# A helical minibinder against CueR

A tyrosine on a helix of CueR, a bacterial HTH-type transcriptional regulator, sits at the heart of this binding site, with a second tyrosine, a leucine and several positively charged side chains nearby.

Target sequence: MNISKVAKASGLTAKTIRYYESIGLITPPVRSANGYRSYGDAAVRELRFVKRARETGFNLEECQELLALYRDEHRTSAQVKKLAQEKIVDLRERISGLQAMLASLEKLTCCCHGDERPECPILEEFEKG

Starting binder, 72 residues: NRRFVAERRARNPREWRNLPPHVRDELNFQYGVLSNELLMAETPAERRETLREIAAFDAMADRIVEAARRAA

In silico complex, binder last:
Amino acid sequence: MNISKVAKASGLTAKTIRYYESIGLITPPVRSANGYRSYGDAAVRELRFVKRARETGFNLEECQELLALYRDEHRTSAQVKKLAQEKIVDLRERISGLQAMLASLEKLTCCCHGDERPECPILEEFEKG
Amino acid sequence: NRRFVAERRARNPREWRNLPPHVRDELNFQYGVLSNELLMAETPAERRETLREIAAFDAMADRIVEAARRAA
């Protein structure tokens, strides 16, 4: 399977797949006789795994740890749980930050007339920066 | 490429360091992708396209860093 087909199958761009290879995140593909990258089913599974982990909020360093555990036949569920618990703490902090931003906009919108007048507390708040 | 990313950080080191960790991680990721593509570019056309993408991303990253500074 070539990189274009792997990109479609994994939902990643070819640029991202090449980057993941360059930093050692994924196993390097075997080269065909023509020198092109050739990917197997394991590579597609690992790429889908990383895509899902990134969407959940894991950064690249955390994805490397997760992939190491995914590949490790002797892994324990405790090791995976610890990484997940650390991410839960991070996600709670991010949610709290988003809630604070939402509350700020709700307050500014409550004070904004939302009409044709030029005065705008929302824009005035952004001007303070 | 670490040097490429370090150069971008050096332009706004305090503001970069003060970004929320998930925002900083995403900027580092995208710059990593672009740096790798620039390194792999084999034709002048590929190089020019990648440099255009980098310039566009620099502009967006500058706005993100400035927005984070104002929020602090």
């Amino acid at each position: 399977m070539n990189i274009s087909k792997v990109a479609k199958a994994s939902g990643l761009t070819a640029k991202t797949i090449r980057y993941y290879e360059s930093i050692g995140l994924i196993t390097p593909p075997v080269r065909s006789a023509n020198g092109y990258r050739s990917y197997g089913d394991a590579a597609v599974r690992e790429l889908r795994f990383v895509k899902r982990a990134r969407e959940t909020g894991f950064n690249l360093e955390e994805c490397q740890e997760l992939l190491a555990l995914y590949r490790d036949e002797h892994r324990t569920s405790a090791q995976v749980k610890k990484l997940a618990q650390e991410k839960i703490v991070d996600l709670r902090e991010r949610i709290s930050g988003l809630q604070a931003m939402l509350a700020s906009l709700e307050k500014l919108t409550c004070c904004c007339h939302g009409d044709e007048r030029p005065e705008c507390p929302i824009l005035e708040e952004f001007e303070k920066g | 490429n670490r040097r490429f990313v370090a150069e971008r950080r050096a332009r706004n080191p305090r503001e970069w360091r003060n970004l929320p960790p998930h925002v900083r991680d995403e900027l580092n990721f995208q710059y990593g992708v672009l740096s790798n593509e620039l390194l792999m570019a084999e034709t002048p056309a590929e190089r020019r396209e990648t440099l255009r993408e980098i310039a566009a991303f620099d502009a967006m990253a500058d706005r993100i860093v400035e927005a984070a500074r104002r929020a602090a």

That central tyrosine is Y19, and the binder meets it with F29, V33 and N36 of helix 2. Around them, binder glutamates form salt bridges with target K15, R18 and R54. Every structure and binding outcome here is a computed prediction, not a measurement.

## Helix 2 and its flanking salt bridges

The first variant combines V33K and R70F. Binder V33 rests against target K15 and Y19, while R70, on helix 3, has no lasting contact. The pair is predicted to impair binding, and the starting design remains the current lead. The variant cannot be placed reliably on the target; a lysine next to K15 may be repelled, though R70F could also contribute.

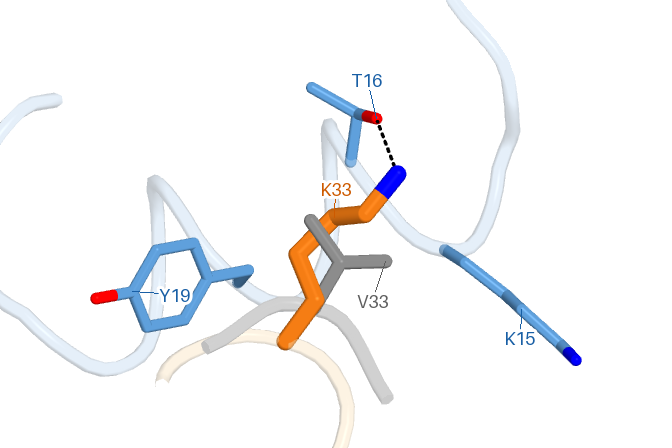
V33K near target K15, T16 and Y19, with the old side chain in gray, the new one in orange and target residues in blue. Only one of the repeated predictions is pictured each time, with dashes for its possible hydrogen bonds; the discussion ignores those that don't recur across predictions.

Next come H22K, E26Q and R69E. Binder H22 leans on target R94, E26 pairs with target R54, and R69 lies outside the interface. This variant comes out far behind in the prediction, with no dependable binding geometry. Charge is a plausible cause, since glutamine cannot keep the salt bridge and lysine brings a positive charge toward R94.

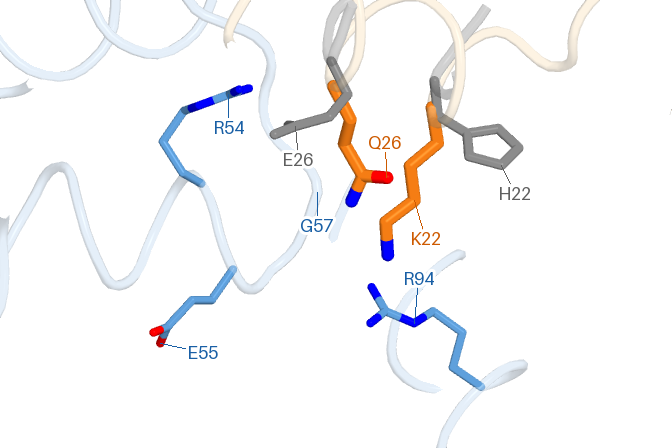
H22K and E26Q with target R54, E55, G57 and R94.

F29Y and E37A alter two contacts on helix 2. The F29 ring nestles among target Y19, Y20, R54 and L60, while E37 touches K15 and forms a salt bridge with R18. Together the changes are predicted to destabilize the complex. Y29 keeps the ring's neighbors and adds a hydrogen bond to Y20, but A37 retains only K15, and binder M40 also loses R18. Releasing that arginine may cost more than the hydrogen bond returns.

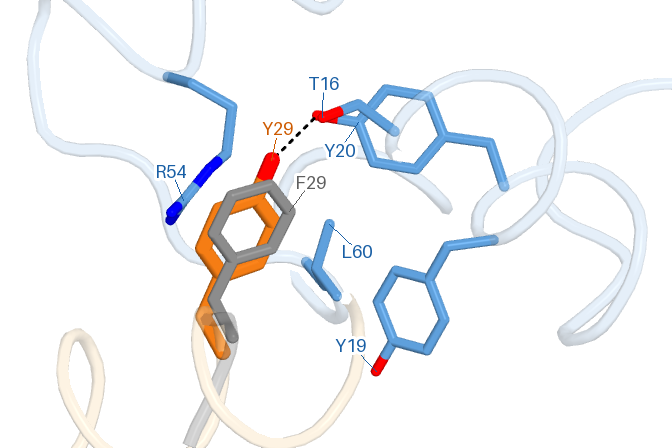
F29Y among target T16, Y19, Y20, R54 and L60.

Another variant carries D25Y, N36Y, M40F and E53D. Binder D25 grazes target N59, N36 lies against Y19 and hydrogen bonds to S22, M40 meets R18, and E53 reaches from helix 3 to pair with K15. Binding is predicted to be much worse. No clear placement emerges, perhaps because the new aromatic rings crowd the interface while the shorter aspartate struggles to reach K15.

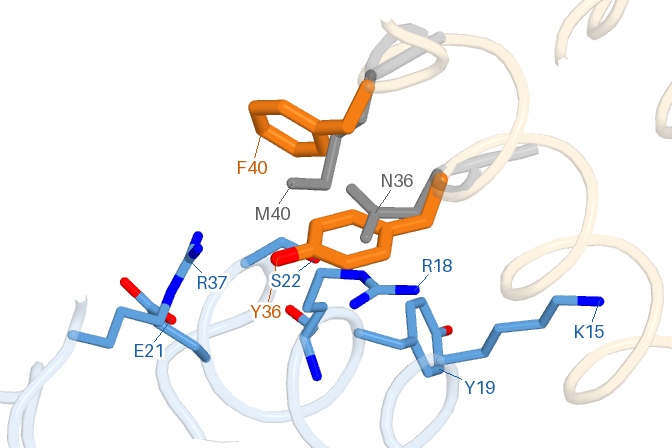
N36Y and M40F overlaid on the earlier pose, near target R18, Y19 and S22.

F29L, G32F and V33F redistribute bulk around target Y19, which binder F29 and V33 press against and G32 only skims. The set is predicted to diminish binding sharply, and the bound arrangement becomes uncertain. Leucine lacks the flat aromatic face of F29, and phenylalanines may not fit where glycine and valine sit.

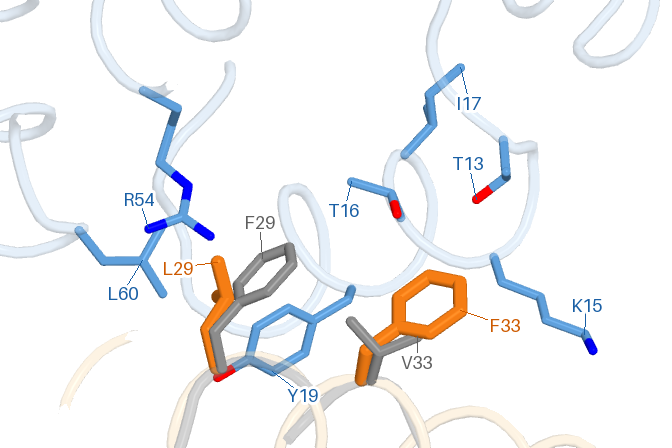
F29L and V33F overlaid on the earlier pose, near target K15, Y19, R54 and L60.

## The supporting helices and the rim

P13E on helix 1 and D58E on helix 3 replace binder residues with no regular target partner. The variant comes out ahead in the prediction and becomes the current lead. Neither glutamate engages CueR, so contacts do not explain the gain. Glutamate suits a helix better than proline or aspartate, which might help the binder's own fold.

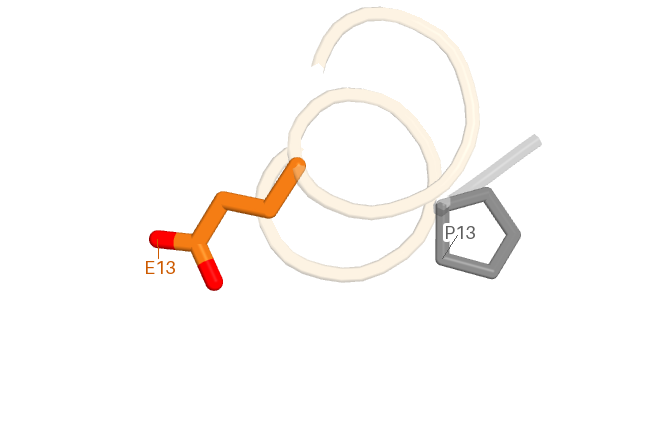
P13E, with the old binder overlaid on the new pose and no target residue close enough to draw.

N18P, N28D and A45G follow. Binder N18, in a loop, and A45, on helix 3, make no consistent contact, while N28 on helix 2 brushes target Y19. Predicted binding is about the same, and the changes are not kept. D28 brushes Y19 just as lightly, and the other two positions stay uninvolved.

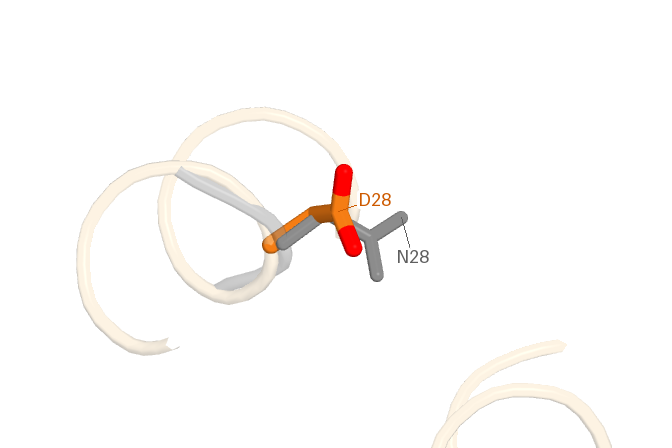
N28D, with no target residue within drawing range.

N28D returns, now with R47E, pairing the marginal Y19 contact with a helix 3 position off the interface. The prediction comes out roughly level, so the current lead stands. Contacts at both positions are unchanged, suggesting that negative charge is tolerated there.

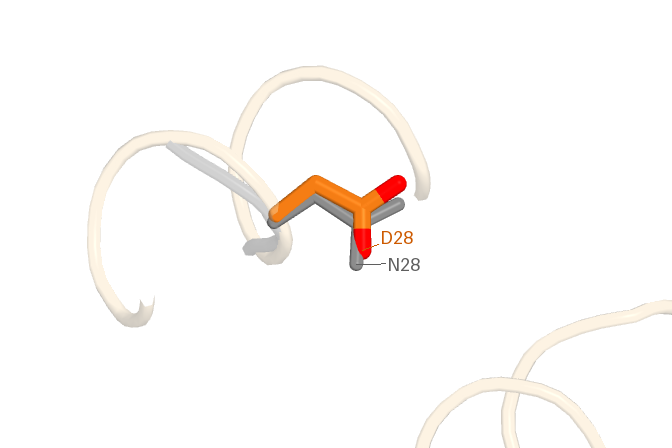
The binder's N28D change, with no target residue near enough to show.

The next variant makes E13K, M40L and A59R. Of the binder residues replaced, only M40 touches the target, at R18. The combination is predicted to improve binding and is carried forward as the current lead. L40 still lies against R18, while K13 and R59 find no partner. Leucine may offer a less flexible surface to the arginine's hydrocarbon stem, but its share of the gain cannot be separated from the others.

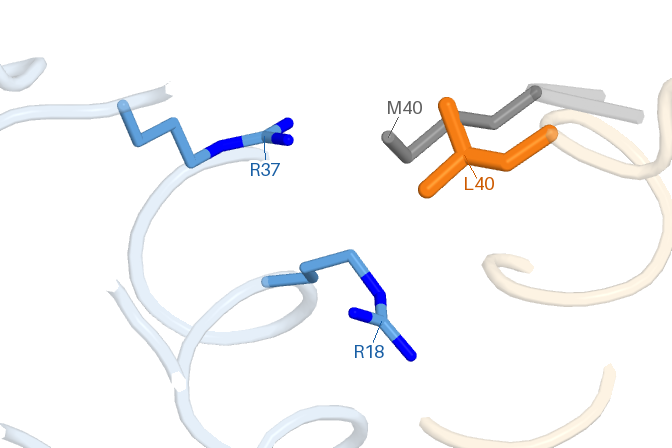
M40L beside target R18 and R37.

D25Y, V33A, L40P and E53K span the binding face. In the current lead, D25 sits against target N59 and hydrogen bonds to it, V33 meets K15 and Y19, L40 meets R18, and E53 pairs with K15. The changes are predicted to destabilize the complex severely, leaving no trustworthy placement. Proline probably disturbs helix 2, lysine reverses the charge facing K15, and the other changes may spoil the local fit.

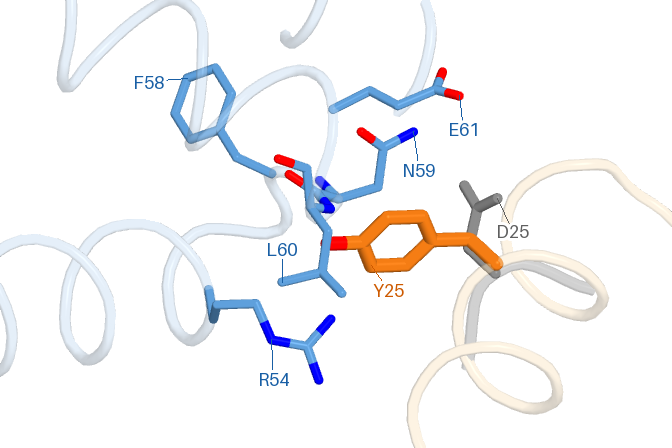
D25Y overlaid on the earlier pose, near target R54, F58, N59, L60 and E61.

N28D and R47E are now tried on this newer lead, where binder N28 still skims target Y19 and R47 has no steady partner. Predicted binding hardly moves, and the pair is set aside. Neither new side chain adds a contact, consistent with both positions being peripheral.

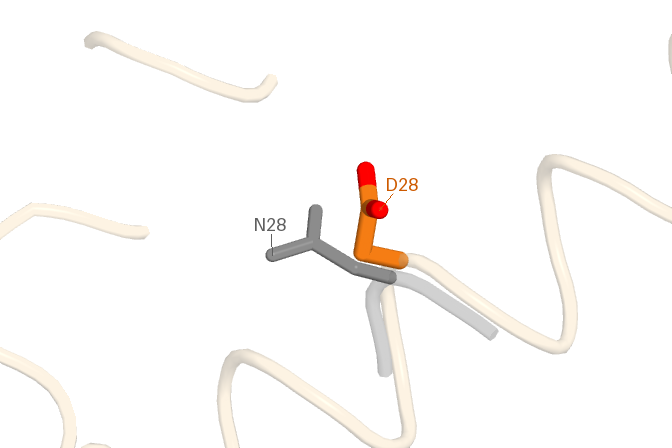
N28D on the binder, with no target residue close enough to appear.

## The face against R18 and Y19

H22R, N36D, E37L and R70H come together. Binder H22 touches target R94, and E37 contacts K15 and pairs with R18. N36 lies on Y19 and now hydrogen bonds to the R18 backbone as well as S22, while R70 is uninvolved. This variant is predicted to bind far worse, and its position on CueR is unresolved. Likely factors are that aspartate cannot donate hydrogen bonds as asparagine does, leucine cannot form a salt bridge, and arginine may repel R94.

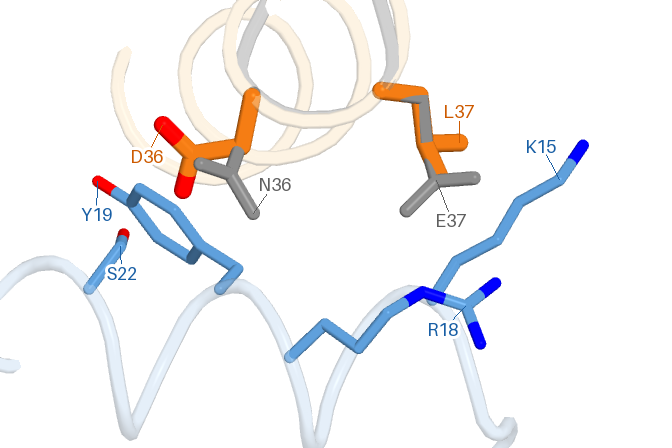
N36D and E37L overlaid on the earlier pose, with target K15, R18, Y19 and S22.

D25T, F29Q, V33T and N36L run along helix 2. D25 bonds to target N59, and the other three surround Y19, with F29 now also reaching target T16. The prediction puts this variant far behind the current lead, without a credible bound arrangement. The pattern of polarity may be mismatched, as two nonpolar contacts turn polar and a hydrogen-bonding one turns nonpolar.

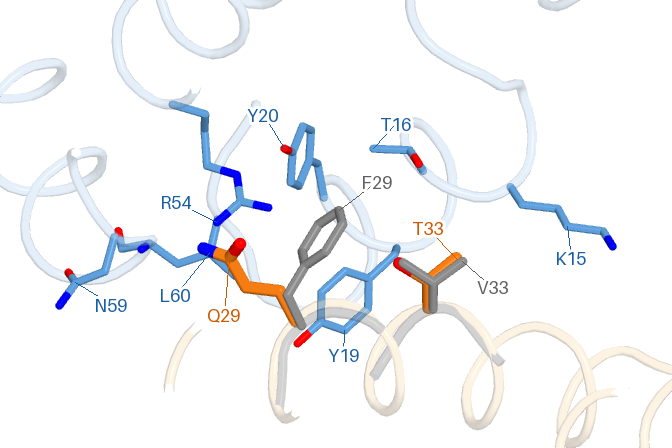
F29Q and V33T overlaid on the earlier pose, near target K15, Y19, Y20, R54 and L60.

D25E and E26D swap the lengths of the binder acids that engage target N59 and R54, while G32Q adds a side chain beside Y19. The result is predicted to impair binding. Q32 gains packing and a hydrogen bond with Y19, but E25 leaves N59 and only grazes R94, and D26 loses the salt bridge. Binder F29 also loses T16, and N36 its bond to the R18 backbone. Reach appears to matter here as well as charge.

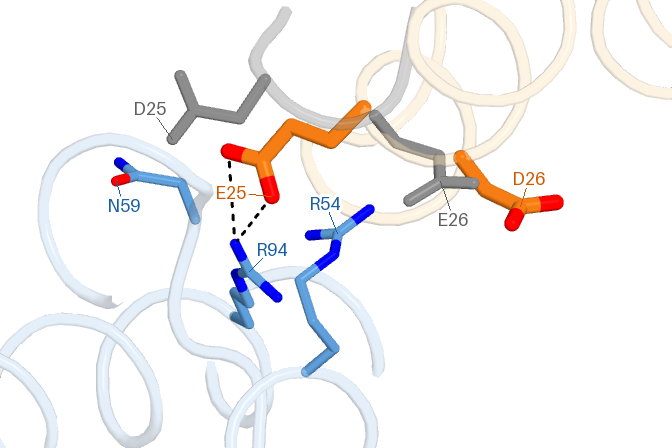
D25E and E26D with target R54, N59 and R94.

V5L and A6R, at helix 1 positions off the interface, accompany N36H and L40M. Binder N36 hydrogen bonds to target S22 and the R18 backbone, and L40 rests on R18. The set is predicted to diminish binding greatly. H36 touches R18, Y19 and S22 but makes neither hydrogen bond, and L5, R6 and M40 have no lasting contact. Since methionine does reach R18 in the starting design, the bulkier histidine is the likelier cause.

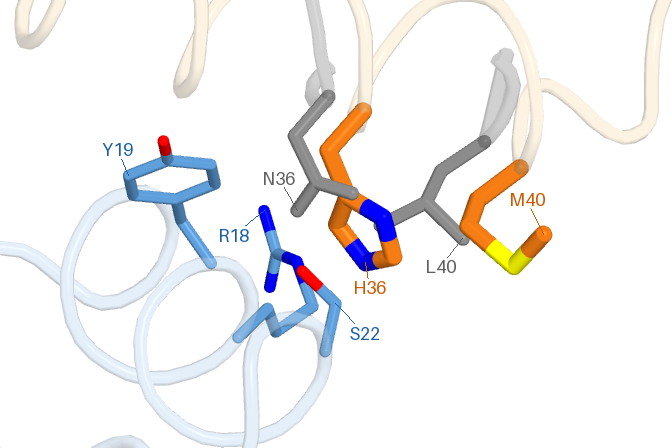
N36H and L40M beside target R18, Y19 and S22.

V33Q, N36Q and E37Q put glutamine at binder positions that together cover target K15, R18, Y19 and S22. Predicted binding is much worse, and no settled placement is found. Even similar side chains may fail to substitute, because glutamine extends the amide at 36 and removes the charge at 37. At 33 it also replaces a compact nonpolar group.

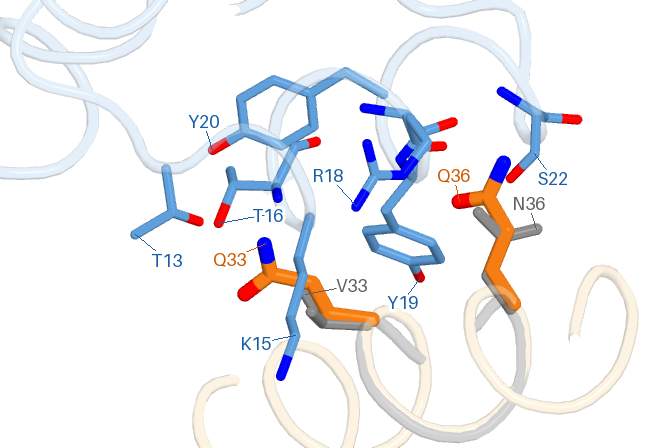
N36Q and V33Q overlaid on the earlier pose, near target K15, R18, Y19 and S22.

## The scaffold and the aromatic pocket

P20K in the binder's loop joins R47E, A56V and M60K on helix 3, all at positions without persistent target contact. The variant is predicted to boost binding and becomes the current lead. The new residues also stay clear of CueR, so contacts offer no explanation. R47E has so far appeared only in neutral variants, which hints that the other changes matter, though none is isolated.

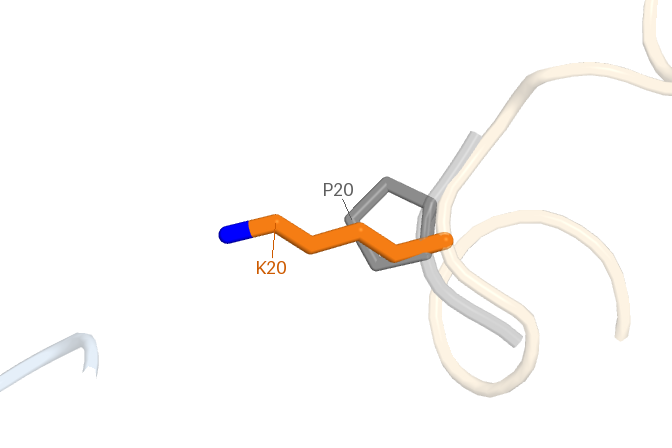
P20K, with no target residue close enough to draw.

F29Y is then paired with E37D. Binder F29 fills the pocket formed by target T16, Y19, Y20, R54 and L60, and E37 touches K15 and pairs with R18. The variant comes out far behind in the prediction. Y29 again hydrogen bonds to Y20 but lacks the T16 contact, while D37 forms salt bridges with both K15 and R18. These contacts do not readily explain so large a loss. Both variants with Y29 fall behind, so the hydroxyl may fit poorly, but both also change position 37.

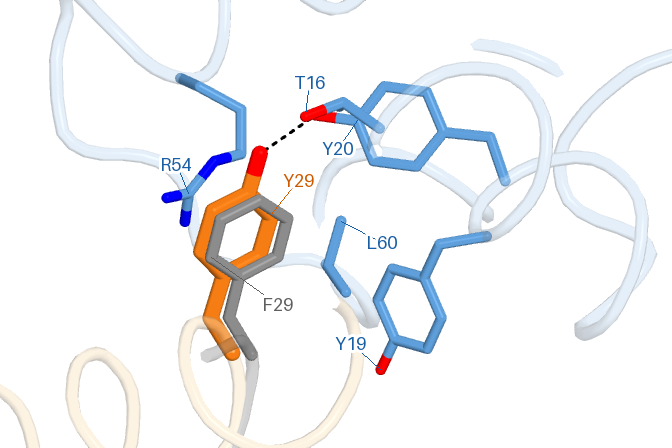
F29Y surrounded by target T16, Y19, Y20, R54 and L60.

## The whole interface

The best design overall is the lead formed by P20K, R47E, A56V and M60K: NRRFVAERRARNKREWRNLKPHVRDELNFQYGVLSNELLLAETPAEERETLREIAVFERKADRIVEAARRAA

Relative to the start, it carries P13K, P20K, M40L, R47E, A56V, D58E, A59R and M60K. It is predicted to bind far better, with a confidently modelled interface. Among the changed residues only L40 touches CueR, so much of the gain may be indirect.

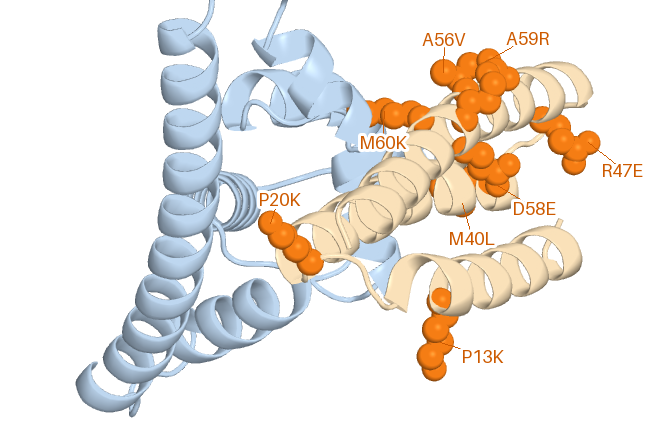
The final complex, with the target in pale blue, the binder in pale orange and side chains that differ from the start as orange spheres.

The predictions favor a binder helix that surrounds target Y19 with phenylalanine at 29, a compact nonpolar valine at 33, and asparagine at 36 to hydrogen bond with S22 and the R18 backbone. Around this center they favor acids of suitable length: binder E26 for target R54, E37 for R18, E53 for K15, and D25 for N59. Binder H22 against R94 and L40 against R18 complete the two ends.

Because the changes come in groups, the cautions apply most firmly to combinations. The predictions disfavor sets that add bulk or polarity at 33, replace F29 or N36, or shorten, neutralize or reverse the salt-bridging glutamates. They favor keeping that face intact and seeking gains at its rim and in the scaffold behind it.